Client: The target is a Cupin 2 conserved barrel domain-containing protein from Polynucleobacter asymbioticus; the sequence shown may be one domain of it.
Target sequence: MRCIRLWTDAEGISRFEEGRIALKDGGTVNFLSDKFSTKSISFAETKAGESLQWHNAPAKQFVITLRGTLDFWNKVDEHVVITPGDILLAEDVTGPGHSWKLIGDDPWRRAYVILETDGDLAFIKN
Starting nanobody, numbered sequentially along the chain: QVQLVESGGGLVQAGGSLRLSCAASGSISSLNEMGWYRQAPGKQRELVATINTLGITFYADSVKGRFTISRDNAKNTVYLQMNSLKPEDTAVYYCRHLNYYGGDPIEYWGQGTQVTVSS

Computed backbone of the complex, before any changes:
Amino acid sequence: MRCIRLWTDAEGISRFEEGRIALKDGGTVNFLSDKFSTKSISFAETKAGESLQWHNAPAKQFVITLRGTLDFWNKVDEHVVITPGDILLAEDVTGPGHSWKLIGDDPWRRAYVILETDGDLAFIKN
Amino acid sequence: QVQLVESGGGLVQAGGSLRLSCAASGSISSLNEMGWYRQAPGKQRELVATINTLGITFYADSVKGRFTISRDNAKNTVYLQMNSLKPEDTAVYYCRHLNYYGGDPIEYWGQGTQVTVSS
Repeated sequence: MRCIRLWTDAEGISRFEEGRIALKDGGTVNFLSDKFSTKSISFAETKAGESLQWHNAPAKQFVITLRGTLDFWNKVDEHVVITPGDILLAEDVTGPGHSWKLIGDDPWRRAYVILETDGDLAFIKN
Repeated sequence: QVQLVESGGGLVQAGGSLRLSCAASGSISSLNEMGWYRQAPGKQRELVATINTLGITFYADSVKGRFTISRDNAKNTVYLQMNSLKPEDTAVYYCRHLNYYGGDPIEYWGQGTQVTVSS
């Protein structure tokens, strides 16, 4: 379960860190994460061909992409591509933030899960 | 919907000062960000300064120590005090408002106000 951690470094720059959601052996056919407390979940869809420049996360959150392919980048021109099924752990709550654009003809369909707890507990760096 | 009304641009000599204002109206979320971007001819629009409803600020390196962003939450108005102006600060200055529905940023722009700094 691919997860990109998006965070603000000591210089105020949004950074991308490749990883996964931590899953533990469930003792049967399942692999399970820990449970995390959340404030809210919401859903959005953005028309194909759209983009949004320079913004940061309003709060620590998961952004779960259900449809669409996106190019995300930071102020130092580092890029990651987000595809359906990818999870963004957005924690860059300070600084100039990041930008994104939709690639291809699909809309961006996603869920936002605002966290009450530290999302870093869900994340394992590759 | 959010509407933005900018004011305060103009012509000023190098070393001078200007104060920009941007008033937001309409359906304003309790958590939002307001800020200023600028675009010089032939260049990309660039971030200048931002401030959110909690008073957390950010400044581009090129304006740190010279520009101060502030807001009046009751009036939904953001201000940019620009001191020690340089010819390099000449640009159209745009107000941007980010309205949040949960984690989803909704972007609104002002029409722009011209700032010209003569040497």
All structures and binding effects discussed here are computed by a model, and none is measured in a laboratory.

Client: Take R96S, a change in CDR3 of the nanobody. Would this variant be a stronger or a weaker candidate for binding the target?

Consultant: Weaker, by prediction, so the starting sequence remains the working design. The side chain of Arg96 hydrogen-bonds to the backbone of the target's Gln53 and Trp54. With Ser96 the model gives no pose it trusts, so no replacement contact can be read. A likely reason is size: serine is polar but much shorter than arginine, and probably cannot stand in for it.

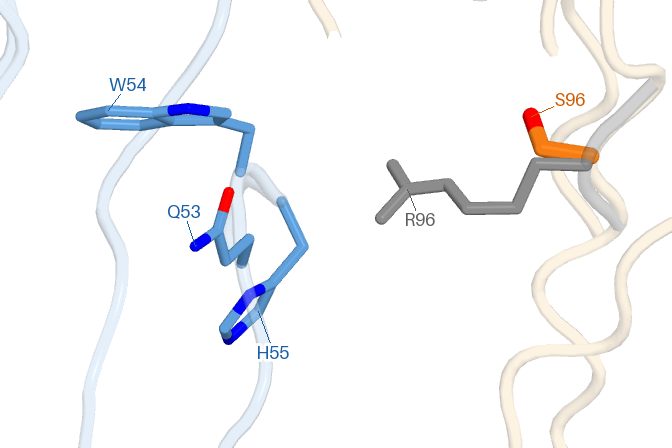
Close-up of R96S laid onto the earlier design's pose, with the old side chain gray, the new one orange and the target's Gln53, Trp54 and His55 blue. In every panel, a dashed line is a polar contact in that particular model; the text goes by what most predictions agree on, which may be fewer bonds.

Client: Now two changes together: F58W in CDR2 and L98D in CDR3. How do these substitutions alter the interaction between the binder and the target?

Consultant: The interaction is predicted to be diminished, and neither change is kept. In the working design, Phe58 packs against the target's Gly95 and Pro96, while Leu98 packs against His55. The model is unsure how the double variant sits, so its new contacts stay unknown. Aspartate puts a charge where a greasy side chain was, which may hurt, but the pair was tried together and the blame cannot be divided.

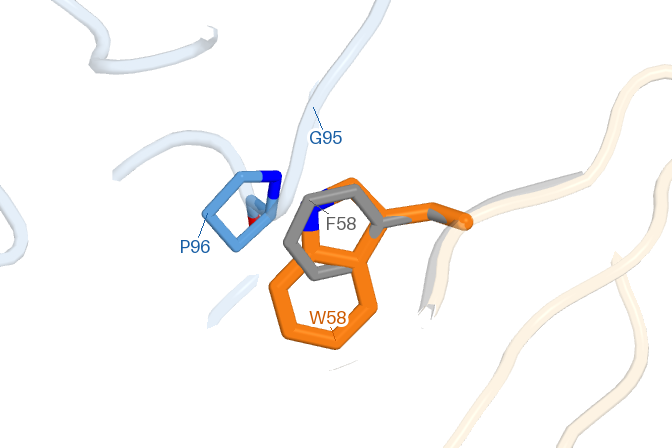
Close-up of F58W laid onto the earlier design's pose, with the target's Gly95 and Pro96.

Client: Position 58 again, this time F58Y alone. Is it affinity-enhancing, affinity-reducing or affinity-neutral?

Consultant: Affinity-enhancing, by prediction, and F58Y joins the working design. Tyr58 still packs on the target's Pro96, though its contact with Gly95 fades. Elsewhere, the binder's Leu47 now packs on Trp54 and its Pro105 on His55, while Tyr37 loses a hydrogen bond to the backbone of Trp54. The contacts are a mixed ledger. One inference is that tyrosine suits the spot because it keeps the aromatic ring and adds a polar hydroxyl.

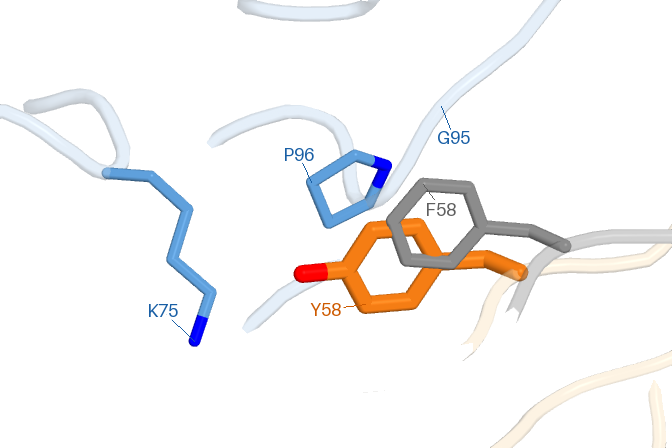
Close-up of F58Y, with the target's Lys75, Gly95 and Pro96.

Client: Back to CDR3 with R96V. Is this variant a stronger or a weaker candidate?

Consultant: Far weaker, the model predicts, and Arg96 stays. The arginine side chain still holds the backbone of the target's Gln53 and Trp54 in the working design. Valine has no polar group in its side chain, so it cannot make those hydrogen bonds. That loss probably matters, although the model offers no reliable placement for the variant.

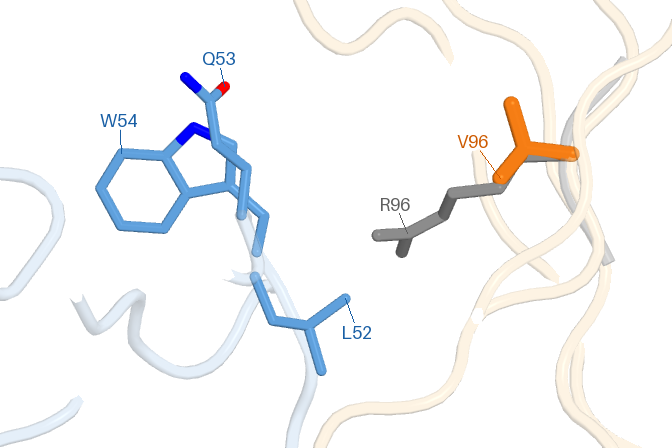
Close-up of R96V laid onto the earlier design's pose, with the target's Leu52, Gln53 and Trp54.

Client: What about G103K, also in CDR3? How does it alter the interaction?

Consultant: It is predicted to diminish the interaction greatly, and the change is dropped. Gly103 only grazes the target, lying near Ser42, Pro58, Gln61, Tyr112 and Ile114. The predicted pose with Lys103 is too uncertain to interpret. With so many target residues close by, a long, charged side chain may simply lack room.

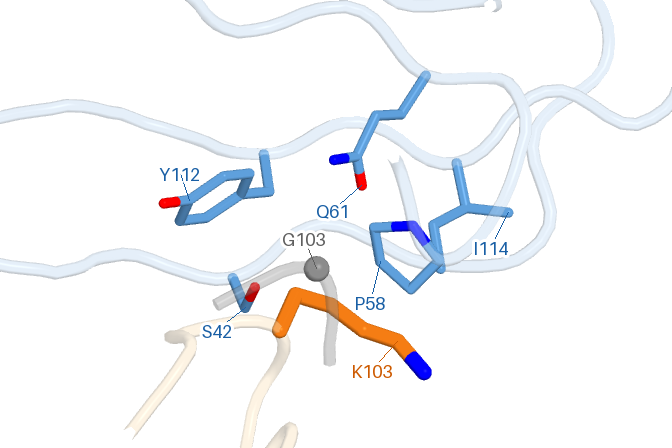
Close-up of G103K, with the target's Ser42, Pro58, Gln61, Tyr112 and Ile114.

Client: And its neighbor, G102Y? How would you categorize that one?

Consultant: Affinity-reducing, by prediction, and strongly so; the working design keeps Gly102. This glycine makes only light contact with the target's Ser42, Pro58 and Ile114. Tyrosine brings a large ring to a place occupied by no side chain at all, and crowding is the plausible trouble. The model cannot place the variant with confidence, so that remains an inference.

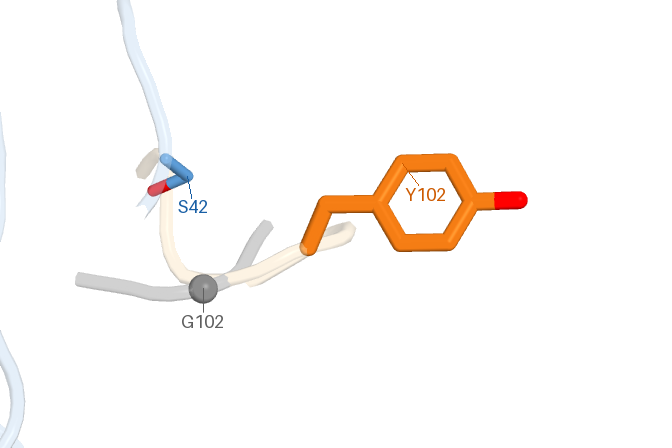
Close-up of G102Y laid onto the earlier design's pose, with the target's Ser42.

Client: Consider G103F and D104G together, side by side in CDR3. Stronger or weaker?

Consultant: Far weaker, it is predicted, and both changes are left out. Gly103 sits lightly against the target, whereas Asp104 forms a salt bridge with Arg110 and both hydrogen-bonds to and packs on Tyr112. The variant adds bulk at 103 and removes the whole side chain at 104. Either could contribute, but the pairing does not separate them, and the model settles on no dependable pose.

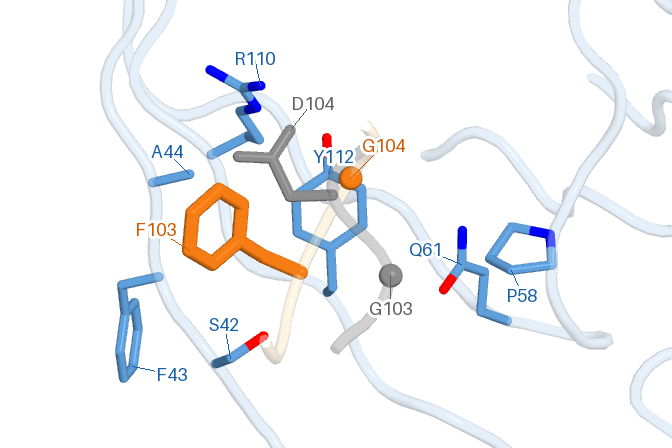
Close-up of G103F and D104G, with the target's Ser42, Phe43, Ala44, Pro58, Gln61, Arg110 and Tyr112.

Client: Y100I is another CDR3 change. What does it do to the interaction?

Consultant: The interaction is expected to be much diminished, so Tyr100 stays. Its side chain hydrogen-bonds to the backbone of the target's Asn56 and packs on Pro58. Isoleucine is greasy but has neither the aromatic ring nor the hydroxyl. Losing one or both probably costs binding; this variant alone cannot say which, and its pose is poorly defined.

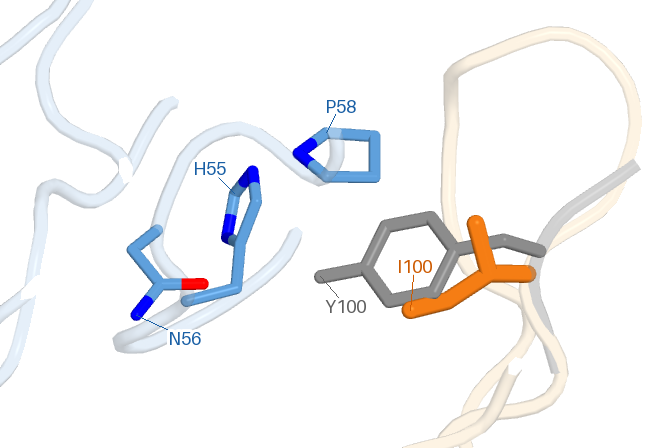
Close-up of Y100I, with the target's His55, Asn56 and Pro58.

Client: Does Y100L fall under affinity-enhancing, affinity-reducing or affinity-neutral?

Consultant: Affinity-reducing, by a wide predicted margin, and it is not adopted. The same contacts with Asn56 and Pro58 are at stake. Leucine, like isoleucine, offers a nonpolar side chain without ring or hydroxyl, so a differently branched aliphatic group does not appear to rescue the position. Again the model commits to no clear pose.

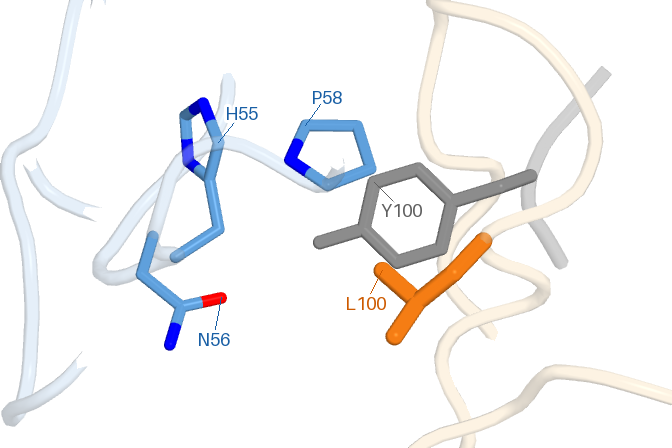
Close-up of Y100L, with the target's His55, Asn56 and Pro58.

Client: Next, G102L with G103Y, replacing both glycines. Is the variant a stronger or a weaker candidate?

Consultant: Far weaker, according to the prediction, and both glycines remain. Each lies close to the target's Ser42, Pro58 and Ile114, with Gly103 also near Gln61 and Tyr112. Two larger side chains probably crowd this stretch. The new contacts cannot be trusted, and the effects of the two changes cannot be told apart.

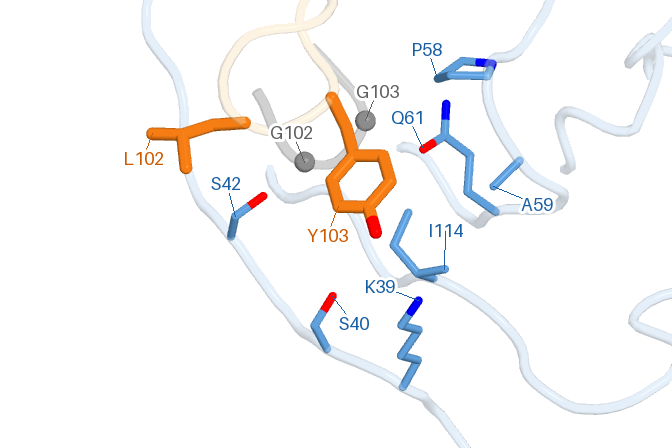
Close-up of G102L and G103Y, with the target's Lys39, Ser40, Ser42, Pro58, Ala59, Gln61 and Ile114.

Client: D104A changes position 104 by itself. How does it alter the interaction?

Consultant: It is predicted to enhance the interaction greatly, and D104A is carried forward. This happens even though the salt bridge with the target's Arg110 and the hydrogen bond to Tyr112 both disappear; Ala104 keeps only the packing on Tyr112. The contact list does not explain the gain. One possibility is that holding a charged aspartate at the interface costs more than its polar contacts repay, while small, nonpolar alanine avoids that cost.

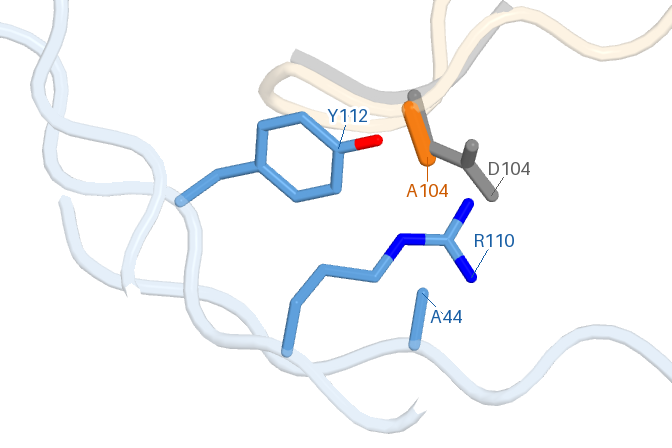
Close-up of D104A, with the target's Ala44, Arg110 and Tyr112.

Client: With alanine at 104, how would you categorize L98F in CDR3?

Consultant: Affinity-reducing, by prediction, and by a large margin; Leu98 stays. Leucine packs on the target's His55. Phenylalanine keeps that contact and adds packing on Leu52, so on contacts alone the variant looks no poorer. The larger aromatic ring may fit less comfortably, but nothing in the contacts proves it.

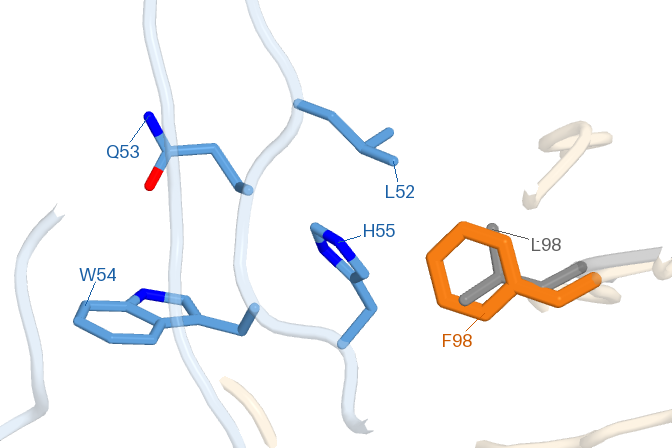
Close-up of L98F, with the target's Leu52, Gln53, Trp54 and His55.

Client: Y100F takes only the hydroxyl from Tyr100. Stronger or weaker?

Consultant: Neither; it is predicted to be about equivalent, and the working design keeps tyrosine. Phe100 loses the hydrogen bond to the backbone of the target's Asn56 but still packs on Pro58. Set beside the isoleucine and leucine variants, this suggests that the aromatic ring matters more than the hydroxyl, though those two were tried when position 104 was still aspartate.

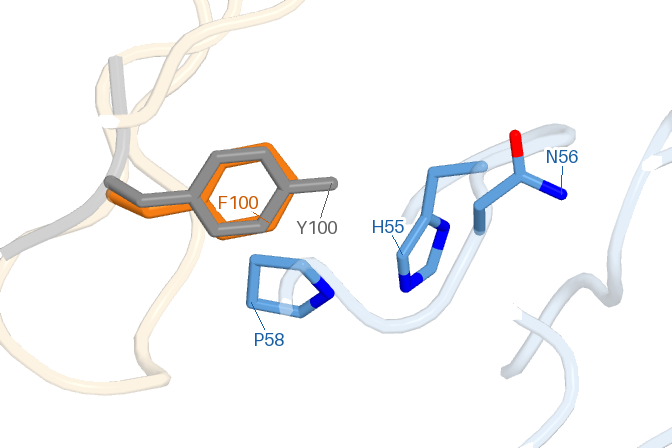
Close-up of Y100F, with the target's His55, Asn56 and Pro58.

Client: How does P105E, further along CDR3, change the interaction?

Consultant: The interaction is predicted to be greatly diminished, and Pro105 is retained. Glu105 still packs on the target's Leu52 and His55, as proline does. Around it, however, Leu98 loses its packing on His55 and Tyr100 its hydrogen bond to the backbone of Asn56. That hydrogen bond seems dispensable, given Y100F, so its loss is unlikely to be the whole story. A charged side chain beside nonpolar Leu52 is a plausible source of the trouble.

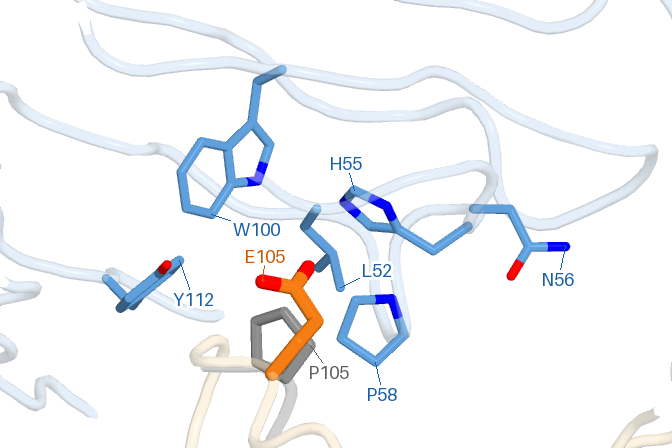
Close-up of P105E, with the target's Leu52, His55, Asn56, Pro58, Trp100 and Tyr112.

Client: Returning to CDR2, is Y58I affinity-enhancing, affinity-reducing or affinity-neutral?

Consultant: Affinity-reducing, by prediction, so Tyr58 remains. Ile58 packs on both Gly95 and Pro96 of the target, where tyrosine packs on Pro96 alone. The binder's Leu31 also gains packing on Pro58, while Leu47 loses its contact with Trp54. The tally does not settle the matter, but isoleucine gives up both the ring and the hydroxyl, which may be what the site misses.

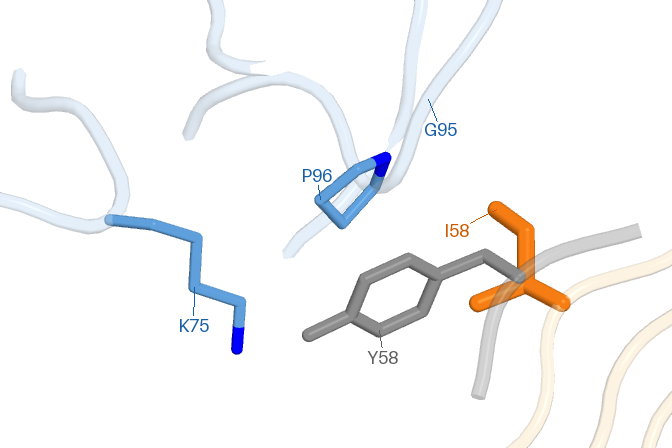
Close-up of Y58I, with the target's Lys75, Gly95 and Pro96.

Client: Then Y58V in CDR2 combined with G103A in CDR3. Does the pair make a stronger or a weaker candidate?

Consultant: Far weaker, it is predicted, and neither change is taken up. Val58 still packs on the target's Pro96, Ala103 packs on Tyr112 and Ile114, and Leu98 gains Leu52. More contact does not mean a better prediction here. Valine lacks tyrosine's ring and hydroxyl, and even alanine's small side chain may be unwelcome at 103, but the two effects are not separated.

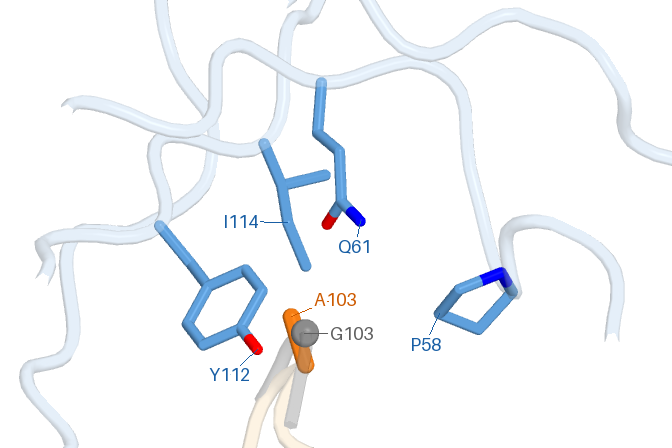
Close-up of G103A, with the target's Pro58, Gln61, Tyr112 and Ile114.

Client: What does R96H do to the interaction?

Consultant: It is predicted to diminish it greatly, and Arg96 stays in place. The arginine's hydrogen bonds to the backbone of the target's Gln53 and Trp54 are lost, and His96 finds no lasting contact with the target. Histidine can hydrogen-bond, but it is shorter than arginine, so reach is again a reasonable explanation.

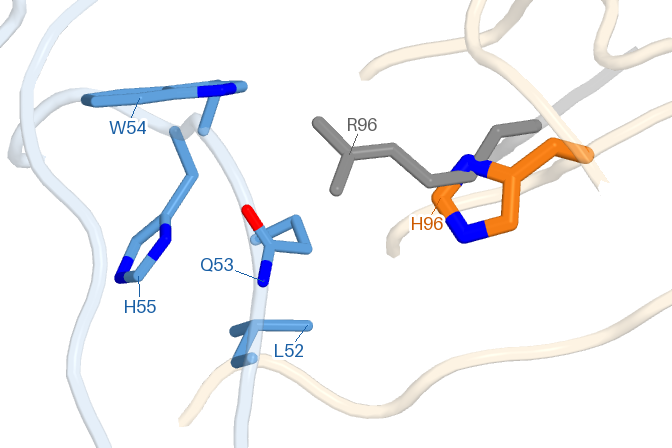
Close-up of R96H, with the target's Leu52, Gln53, Trp54 and His55.

Client: Finally for this conversation, L31I in CDR1 with I56N in CDR2. How would you categorize the pair?

Consultant: Affinity-enhancing, by prediction, and both changes enter the working design. The contacts barely move: residue 31 still brushes the target's Pro58, and residue 56 still packs on Thr94. They therefore do not explain the gain. Polar asparagine may suit polar Thr94 better than isoleucine does, but the changes came together and neither can claim the credit.

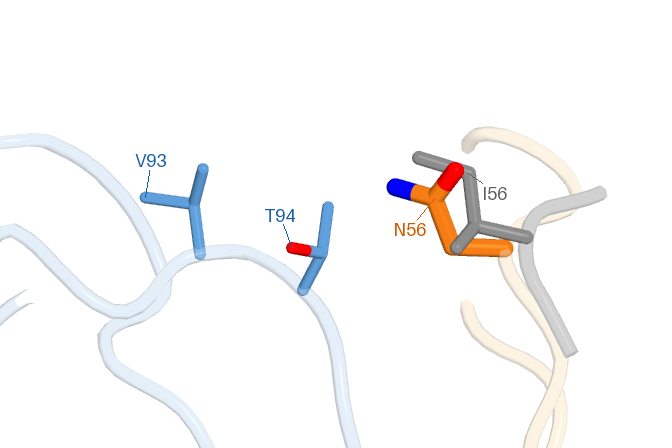
Close-up of I56N, with the target's Val93 and Thr94.

Client: Which design stands as the overall best, and how does it compare with the start?

Consultant: It is the working design as it now stands, carrying L31I, I56N, F58Y and D104A. It is predicted to be a far stronger candidate than the starting nanobody, and its modelled interface is a confident one. Whether it really binds is unknown.
Final sequence: QVQLVESGGGLVQAGGSLRLSCAASGSISSINEMGWYRQAPGKQRELVATINTLGNTYYADSVKGRFTISRDNAKNTVYLQMNSLKPEDTAVYYCRHLNYYGGAPIEYWGQGTQVTVSS

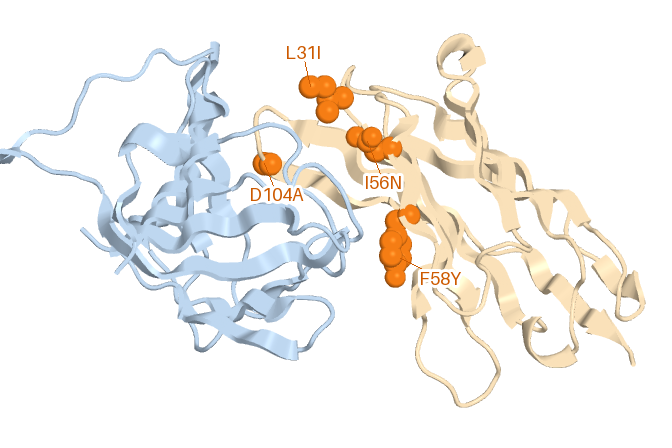
The whole final complex, with the target pale blue, the binder pale orange and the side chains that differ from the start shown as orange spheres.

Client: So what does this target want from a binder?

Consultant: The predictions favor a CDR3 that lies closely along the target's loop from Leu52 to Pro58, with CDR2 covering Thr94 to Pro96.

At 96, they favor arginine, whose side chain holds the backbone of Gln53 and Trp54; serine, valine and histidine all fare worse. At 100, they favor an aromatic ring against Pro58. Tyrosine and phenylalanine come out alike, while isoleucine and leucine fall far behind.

At 98, leucine against His55 is favored over phenylalanine; aspartate also fared worse, though only alongside another change. At 105, proline beside Leu52 is favored over charged glutamate.

Glycine is the choice at 102 and 103. Tyrosine at 102 and lysine at 103 each do badly alone, and the other replacements do badly in combinations. At 104, small, nonpolar alanine is strongly favored over aspartate, despite the lost salt bridge. Glycine there was tried only beside a bulky neighbor, so it remains an open question.

In CDR2, tyrosine at 58 is favored over phenylalanine and isoleucine; tryptophan and valine also lost ground, but in combinations. Asparagine at 56 and isoleucine at 31 are favored as a pair, with their separate shares unknown. Leu47 and Glu107 also touch the target in the final model, on Trp54 and Leu52, but no replacement was tried at either.

What to avoid, then, is bulk at the two glycines, a short or nonpolar side chain in place of Arg96, and an aliphatic one in place of Tyr100. Nor should contacts be collected for their own sake: L98F gains one and is still predicted to be far weaker, while D104A gives up two polar ones and is predicted to be far stronger.